This site on a UspA domain protein from Nitrosotalea poses a mixed chemical problem. Its largely helical surface sets nonpolar side chains among amides and charges of both signs, so a nanobody must cover the greasy parts without stranding polar groups.

Target sequence: MFKHIFVPYDGSNYSKHAFQVALEIATKFGSKITLVTCLFRPPEDESFYISEHIKNMDSLKNNAIIDLARLQEIAKVNKISADVHVMSCNSAVEALTTFANSNKVDLIVMGTRGNTGFKPLLLGSVSIGVSQHATCPILLVK

Starting nanobody: QVQLVETGGGLVQPGGSLRLSCTASGFTFSLYLMTWYRQAPGKQRELVAVISSNGSNTNYTDSVRGRFTISRDNTKNMVYLQMNSLKPEDTAVYYCNVLPYNSWGQGTQVTVSS

All structures and binding effects here come from computation rather than experiment. Numbering is sequential along each chain, with no antibody scheme. Each mutant is made from, and compared with, the best design so far, called the incumbent.

## Mutant 1

Problem. What does L33S/P100Q, in CDR1 and CDR3, do to the starting nanobody?

Solution. Predicted affinity is much lower, and no reliable pose emerges. Originally, binder Leu33 lies against target Gln20 and makes a backbone hydrogen bond to it, while binder Pro100 makes one to target Lys16. Serine offers less nonpolar surface and glutamine needs more room, but either could be responsible. The starting design stays.

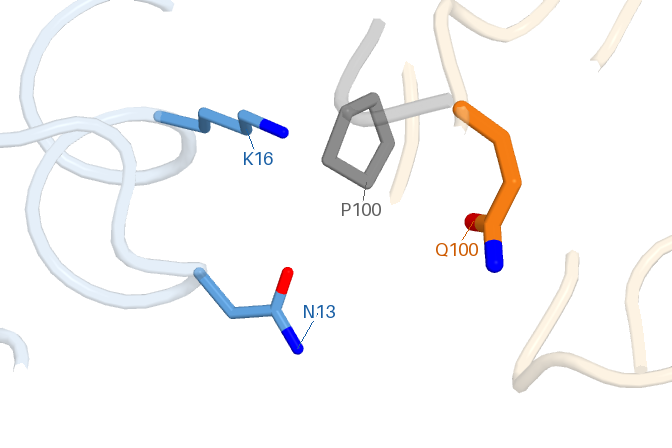
P100Q is laid onto the earlier pose near target Asn13 and Lys16, with the old side chain gray, the new one orange and target residues blue. Only one of the repeated predictions is pictured each time, with dashes for its possible hydrogen bonds; the description keeps to bonds found in a majority of the models.

## Mutant 2

Problem. How does P100G fare alone?

Solution. The modelled interaction gets much stronger. Binder Gly100 gives up the hydrogen bond and only grazes target Tyr9 and Lys16. However, binder Tyr32 now rests against target Lys16, and binder Asn102 gains a hydrogen bond to target Asp67. Removing proline's rigid ring may let neighbouring residues settle. This mutant becomes the incumbent.

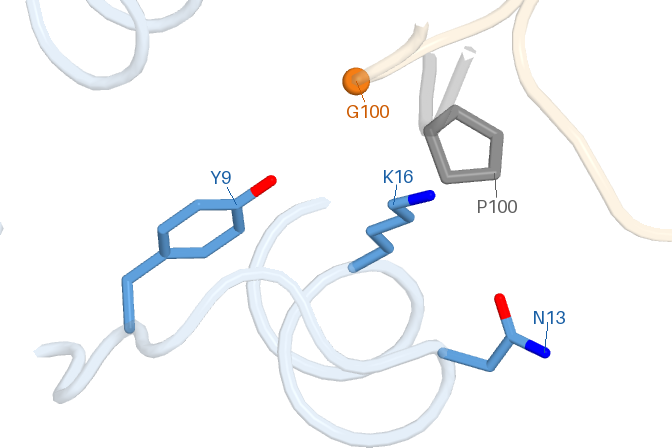
P100G is shown with target Tyr9, Asn13 and Lys16.

## Mutant 3

Problem. What follows from L33W/N102K, in CDR1 and CDR3?

Solution. The pair is expected to enhance affinity. Binder Trp33 keeps leucine's contacts with target Gln20 and trades Ile74 for Leu23 and Glu24. Binder Lys102 exchanges asparagine's hydrogen bonds to target Asp67 and Arg70 for packing and a salt bridge with Asp67. A broad ring and a complementary charge could each help, and both are carried forward.

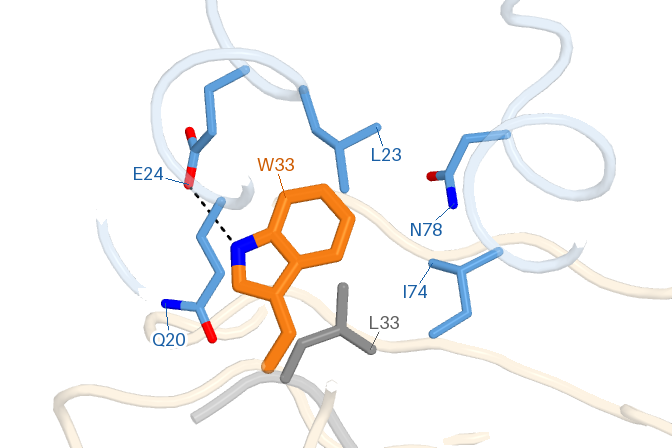
L33W is shown with target Gln20, Leu23, Glu24, Ile74 and Asn78.

## Mutant 4

Problem. L31S/L99E makes a leucine polar in both CDR1 and CDR3. What happens?

Solution. Predicted affinity falls sharply, leaving no dependable pose. In the incumbent, binder Leu31 uses its backbone to bond with target Gln20, whereas binder Leu99 nestles among target Phe19, Gln20, Leu71 and Ile74. Burying a carboxylate in that mostly nonpolar patch is the likelier cause, though it is not tested alone. Neither replacement is kept.

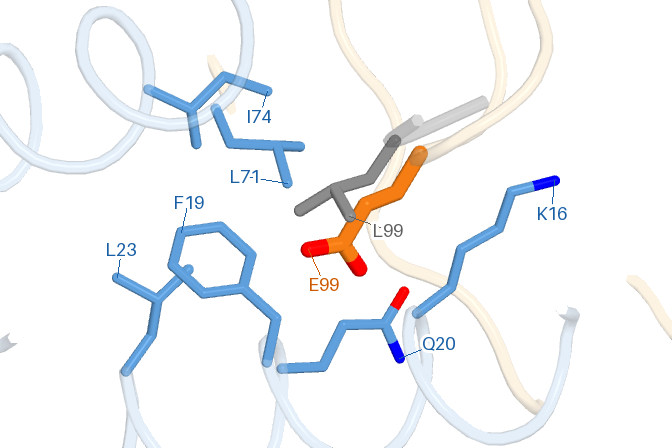
L99E is laid onto the earlier pose among target Lys16, Phe19, Gln20, Leu23, Leu71 and Ile74.

## Mutant 5

Problem. How does Y32W/N59H, in CDR1 and CDR2, compare?

Solution. It is expected to reduce affinity greatly, and its placement is uncertain. Binder Tyr32 hydrogen-bonds to target Asn13 and His17 and lies against Lys16 and His17. Binder Asn59 touches target Val77 and Asn78, hydrogen-bonding to the latter. Either larger side chain might disrupt these fits, so the incumbent stands.

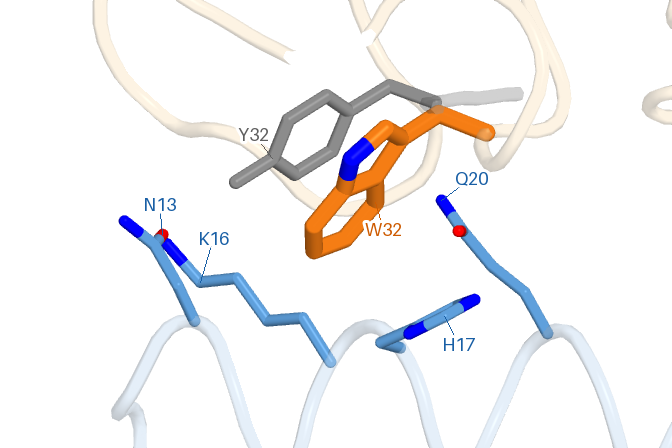
Y32W is shown with target Asn13, Lys16, His17 and Gln20.

## Mutant 6

Problem. What is the effect of Y32F/S52N, in the same two loops?

Solution. Predicted affinity is higher. Without the hydroxyl, binder Phe32 loses tyrosine's hydrogen bonds but packs against target Asn13, Lys16 and His17. Binder Ser52 hardly reaches target Glu24, while the longer Asn52 hydrogen-bonds to it. The credit cannot be divided, and both replacements join the incumbent.

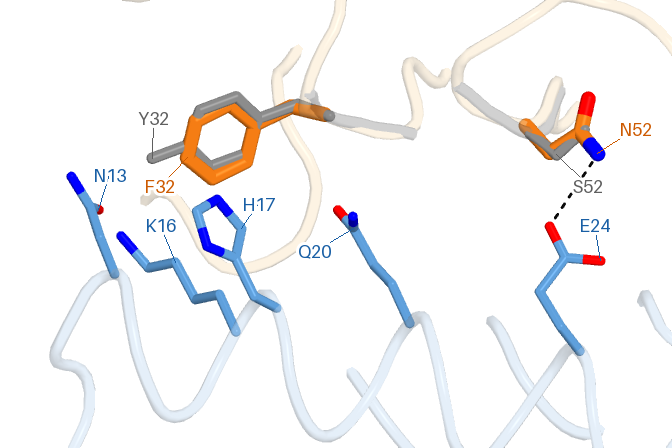
Y32F/S52N is shown with target Asn13, Lys16, His17, Gln20 and Glu24.

## Mutant 7

Problem. What does L31F/K102L, in CDR1 and CDR3, change?

Solution. The modelled interaction gets weaker. Binder Phe31 retains the backbone bond to target Gln20 and adds contact with His17. Binder Leu102 still touches target Asp67 but cannot form lysine's salt bridge, which plausibly explains the decline, although phenylalanine may contribute. The pair is dropped.

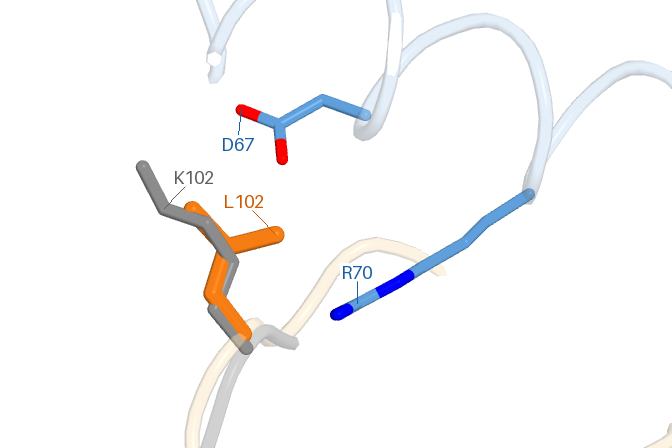
K102L is shown with target Asp67 and Arg70.

## Mutant 8

Problem. How does N57F in CDR2 fare?

Solution. A large drop in affinity is predicted, with no credible pose. Binder Asn57 only brushes target Thr27 and Asn78, so its contacts do not explain a loss this size. The incumbent is unchanged.

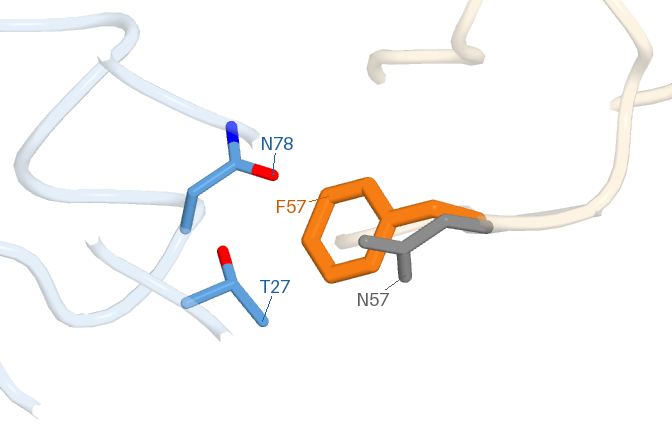
N57F is laid onto the earlier pose beside target Thr27 and Asn78.

## Mutant 9

Problem. What results from N52Y/N57R, both in CDR2?

Solution. The modelled interaction becomes far weaker. Binder Tyr52 leans on target Glu24 without asparagine's hydrogen bond, and binder Arg57 brings positive charge near target Lys28. The missing bond and the repulsion may both cost something, and a new contact between binder Trp33 and target Ile74 does not compensate. Both asparagines stay.

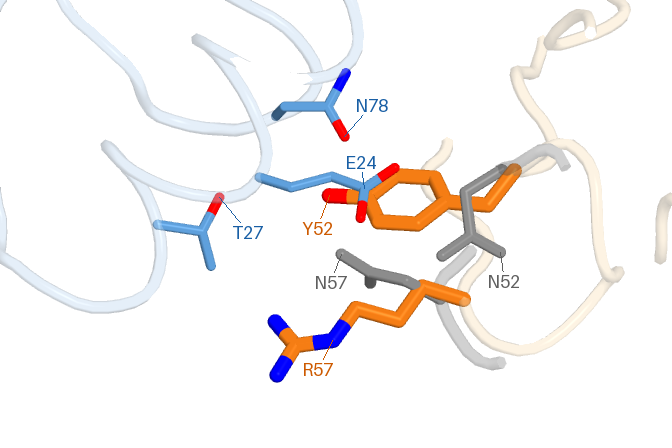
N52Y/N57R is shown with target Glu24, Thr27 and Asn78.

## Mutant 10

Problem. What does L31Q in CDR1 do?

Solution. Predicted affinity is essentially unchanged. Binder Gln31 preserves the backbone hydrogen bond to target Gln20 and adds contact with His17. A bond made by the main chain need not depend on the side chain, which may explain the tolerance. Leu31 remains.

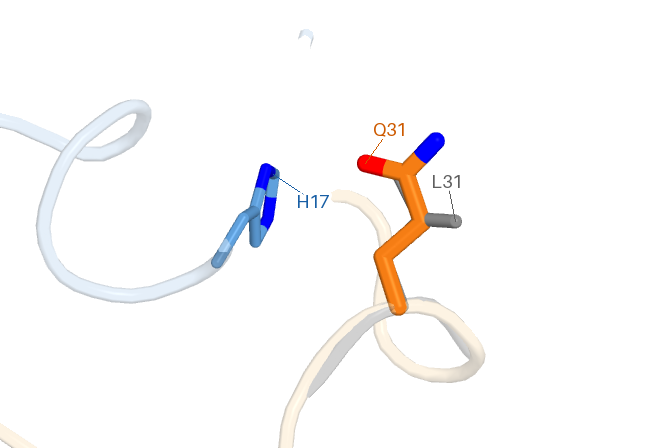
L31Q is shown with target His17.

## Mutant 11

Problem. How does F32H/N52G, in CDR1 and CDR2, compare?

Solution. These replacements are expected to reduce affinity. Binder His32 touches and hydrogen-bonds to target His17 but loses phenylalanine's packing with Asn13 and Lys16. Binder Gly52 loses the bond to target Glu24. Together these losses seem to outweigh a new salt bridge between binder Asp62 and target Lys79, and the incumbent holds.

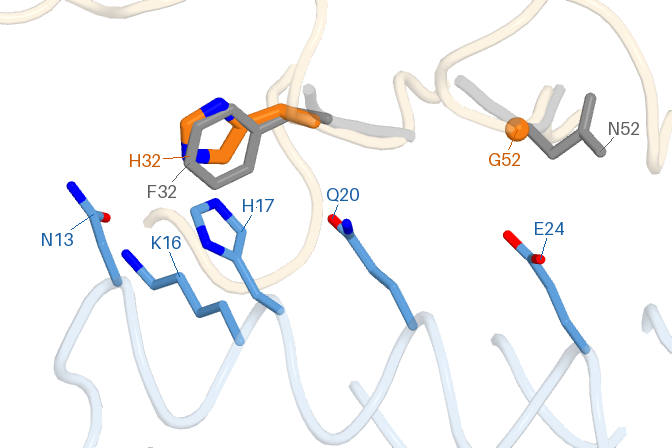
F32H/N52G is shown with target Asn13, Lys16, His17, Gln20 and Glu24.

## Mutant 12

Problem. What happens with L31Q/Y101W, in CDR1 and CDR3?

Solution. Predicted affinity is lower. Binder Tyr101 skims target Lys16 and Arg70, whereas Trp101 rests on Asn13. The backbone bond from binder position 31 moves from target Gln20 to His17. New hydrogen bonds appear elsewhere, but binder Phe32 loses target Asn13 and Lys16, and binder Leu47 loses its backbone bond to target Glu73. Since L31Q alone is neutral, tryptophan probably drives this rearrangement. Neither replacement is retained.

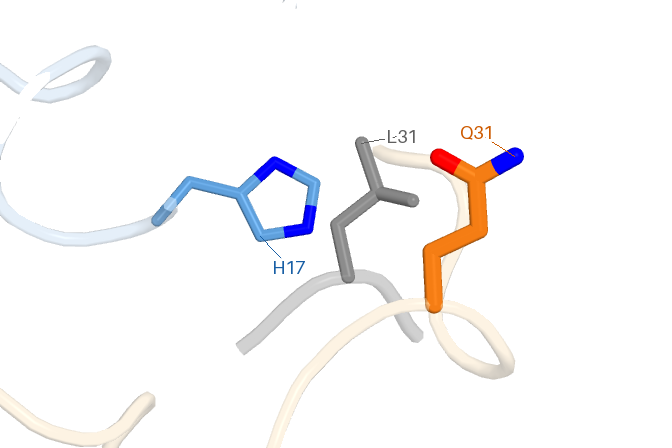
L31Q is shown in this mutant with target His17.

## Mutant 13

Problem. What is the effect of N57A in CDR2?

Solution. The modelled interaction weakens greatly, and no pose can be trusted. The light contacts of binder Asn57 with target Thr27 and Asn78 again explain little. Because both alanine and phenylalanine fare poorly, bulk alone is an unlikely cause, and asparagine may instead support the loop's shape. It stays.

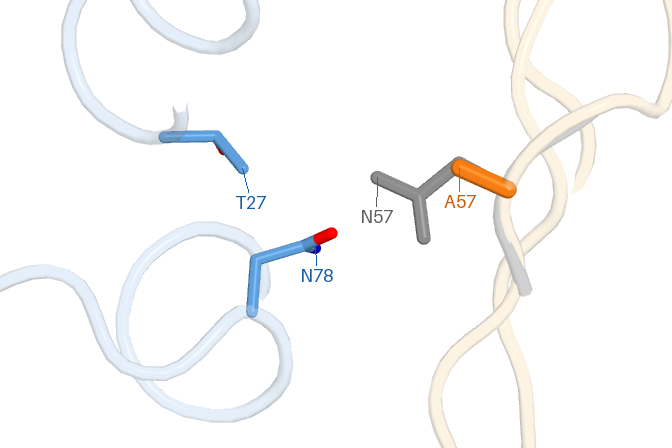
N57A is laid onto the earlier pose beside target Thr27 and Asn78.

## Mutant 14

Problem. What follows from N57T/N59K, both in CDR2?

Solution. This mutant is expected to reduce affinity. Binder Thr57 makes no lasting target contact. Binder Lys59 still lies against target Val77 and Asn78 but lacks asparagine's hydrogen bond to Asn78. Either change could account for the loss, and neither is adopted.

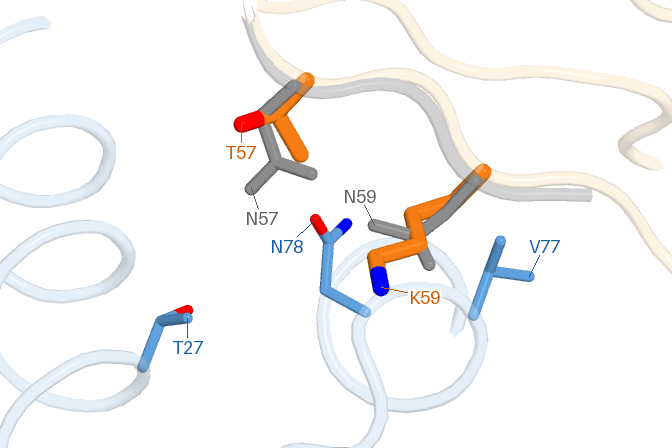
N57T/N59K is shown with target Thr27, Val77 and Asn78.

## Mutant 15

Problem. How does L99Y in CDR3 fare?

Solution. Predicted affinity is far lower, without a convincing pose. Binder Leu99 fits among target Lys16, Phe19, Gln20, Leu71 and Ile74. Tyrosine is larger and, like the earlier glutamate, has a polar tip, suggesting that this patch suits a compact nonpolar side chain. Leucine is kept.

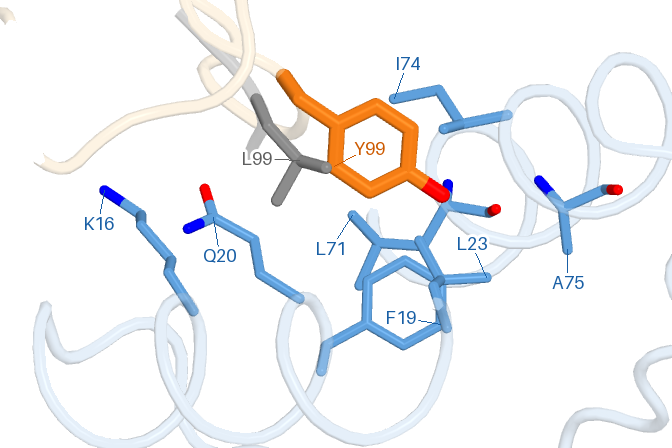
L99Y is laid onto the earlier pose among target Lys16, Phe19, Gln20, Leu23, Leu71, Ile74 and Ala75.

## What the target wants

The best design is mutant 6, carrying Y32F/L33W/S52N/P100G/N102K. Its interface is confidently modelled, and its predicted affinity is much higher than the starting nanobody's.

Final nanobody: QVQLVETGGGLVQPGGSLRLSCTASGFTFSLFWMTWYRQAPGKQRELVAVINSNGSNTNYTDSVRGRFTISRDNTKNMVYLQMNSLKPEDTAVYYCNVLGYKSWGQGTQVTVSS

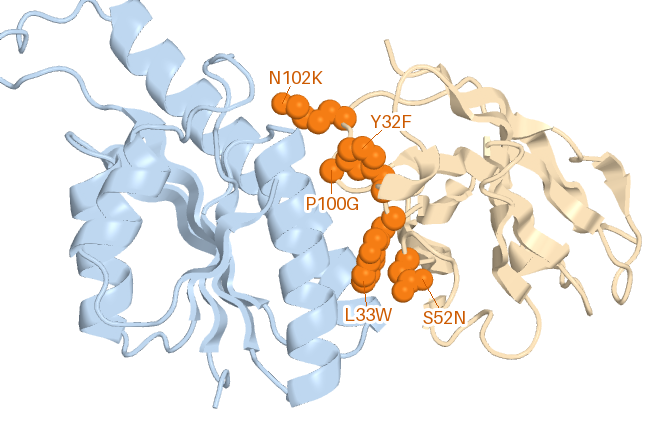
The final complex shows the target in pale blue and the binder in pale orange, with side chains that differ from the start as orange spheres.

The predictions favor a nonpolar centre. Binder Leu99 meets target Phe19, Leu71 and Ile74, while binder Leu47 and Val50 cover target Ile74 and Val77. Aromatic rings suit binder positions 32 and 33, with phenylalanine against target Asn13, Lys16 and His17, and tryptophan across Gln20, Leu23 and Glu24. Glycine at binder position 100 gives the clearest gain from a single replacement.

Around that centre, they favor matched polar partners: binder Asn52 with target Glu24, binder Asn59 with target Asn78, and binder Lys102 with target Asp67, although these preferences all come from paired replacements. Binder position 31 accepts leucine or glutamine. The predictions argue against charge or bulk at binder position 99, tryptophan at 101, and replacing Asn57, however slight its contacts appear.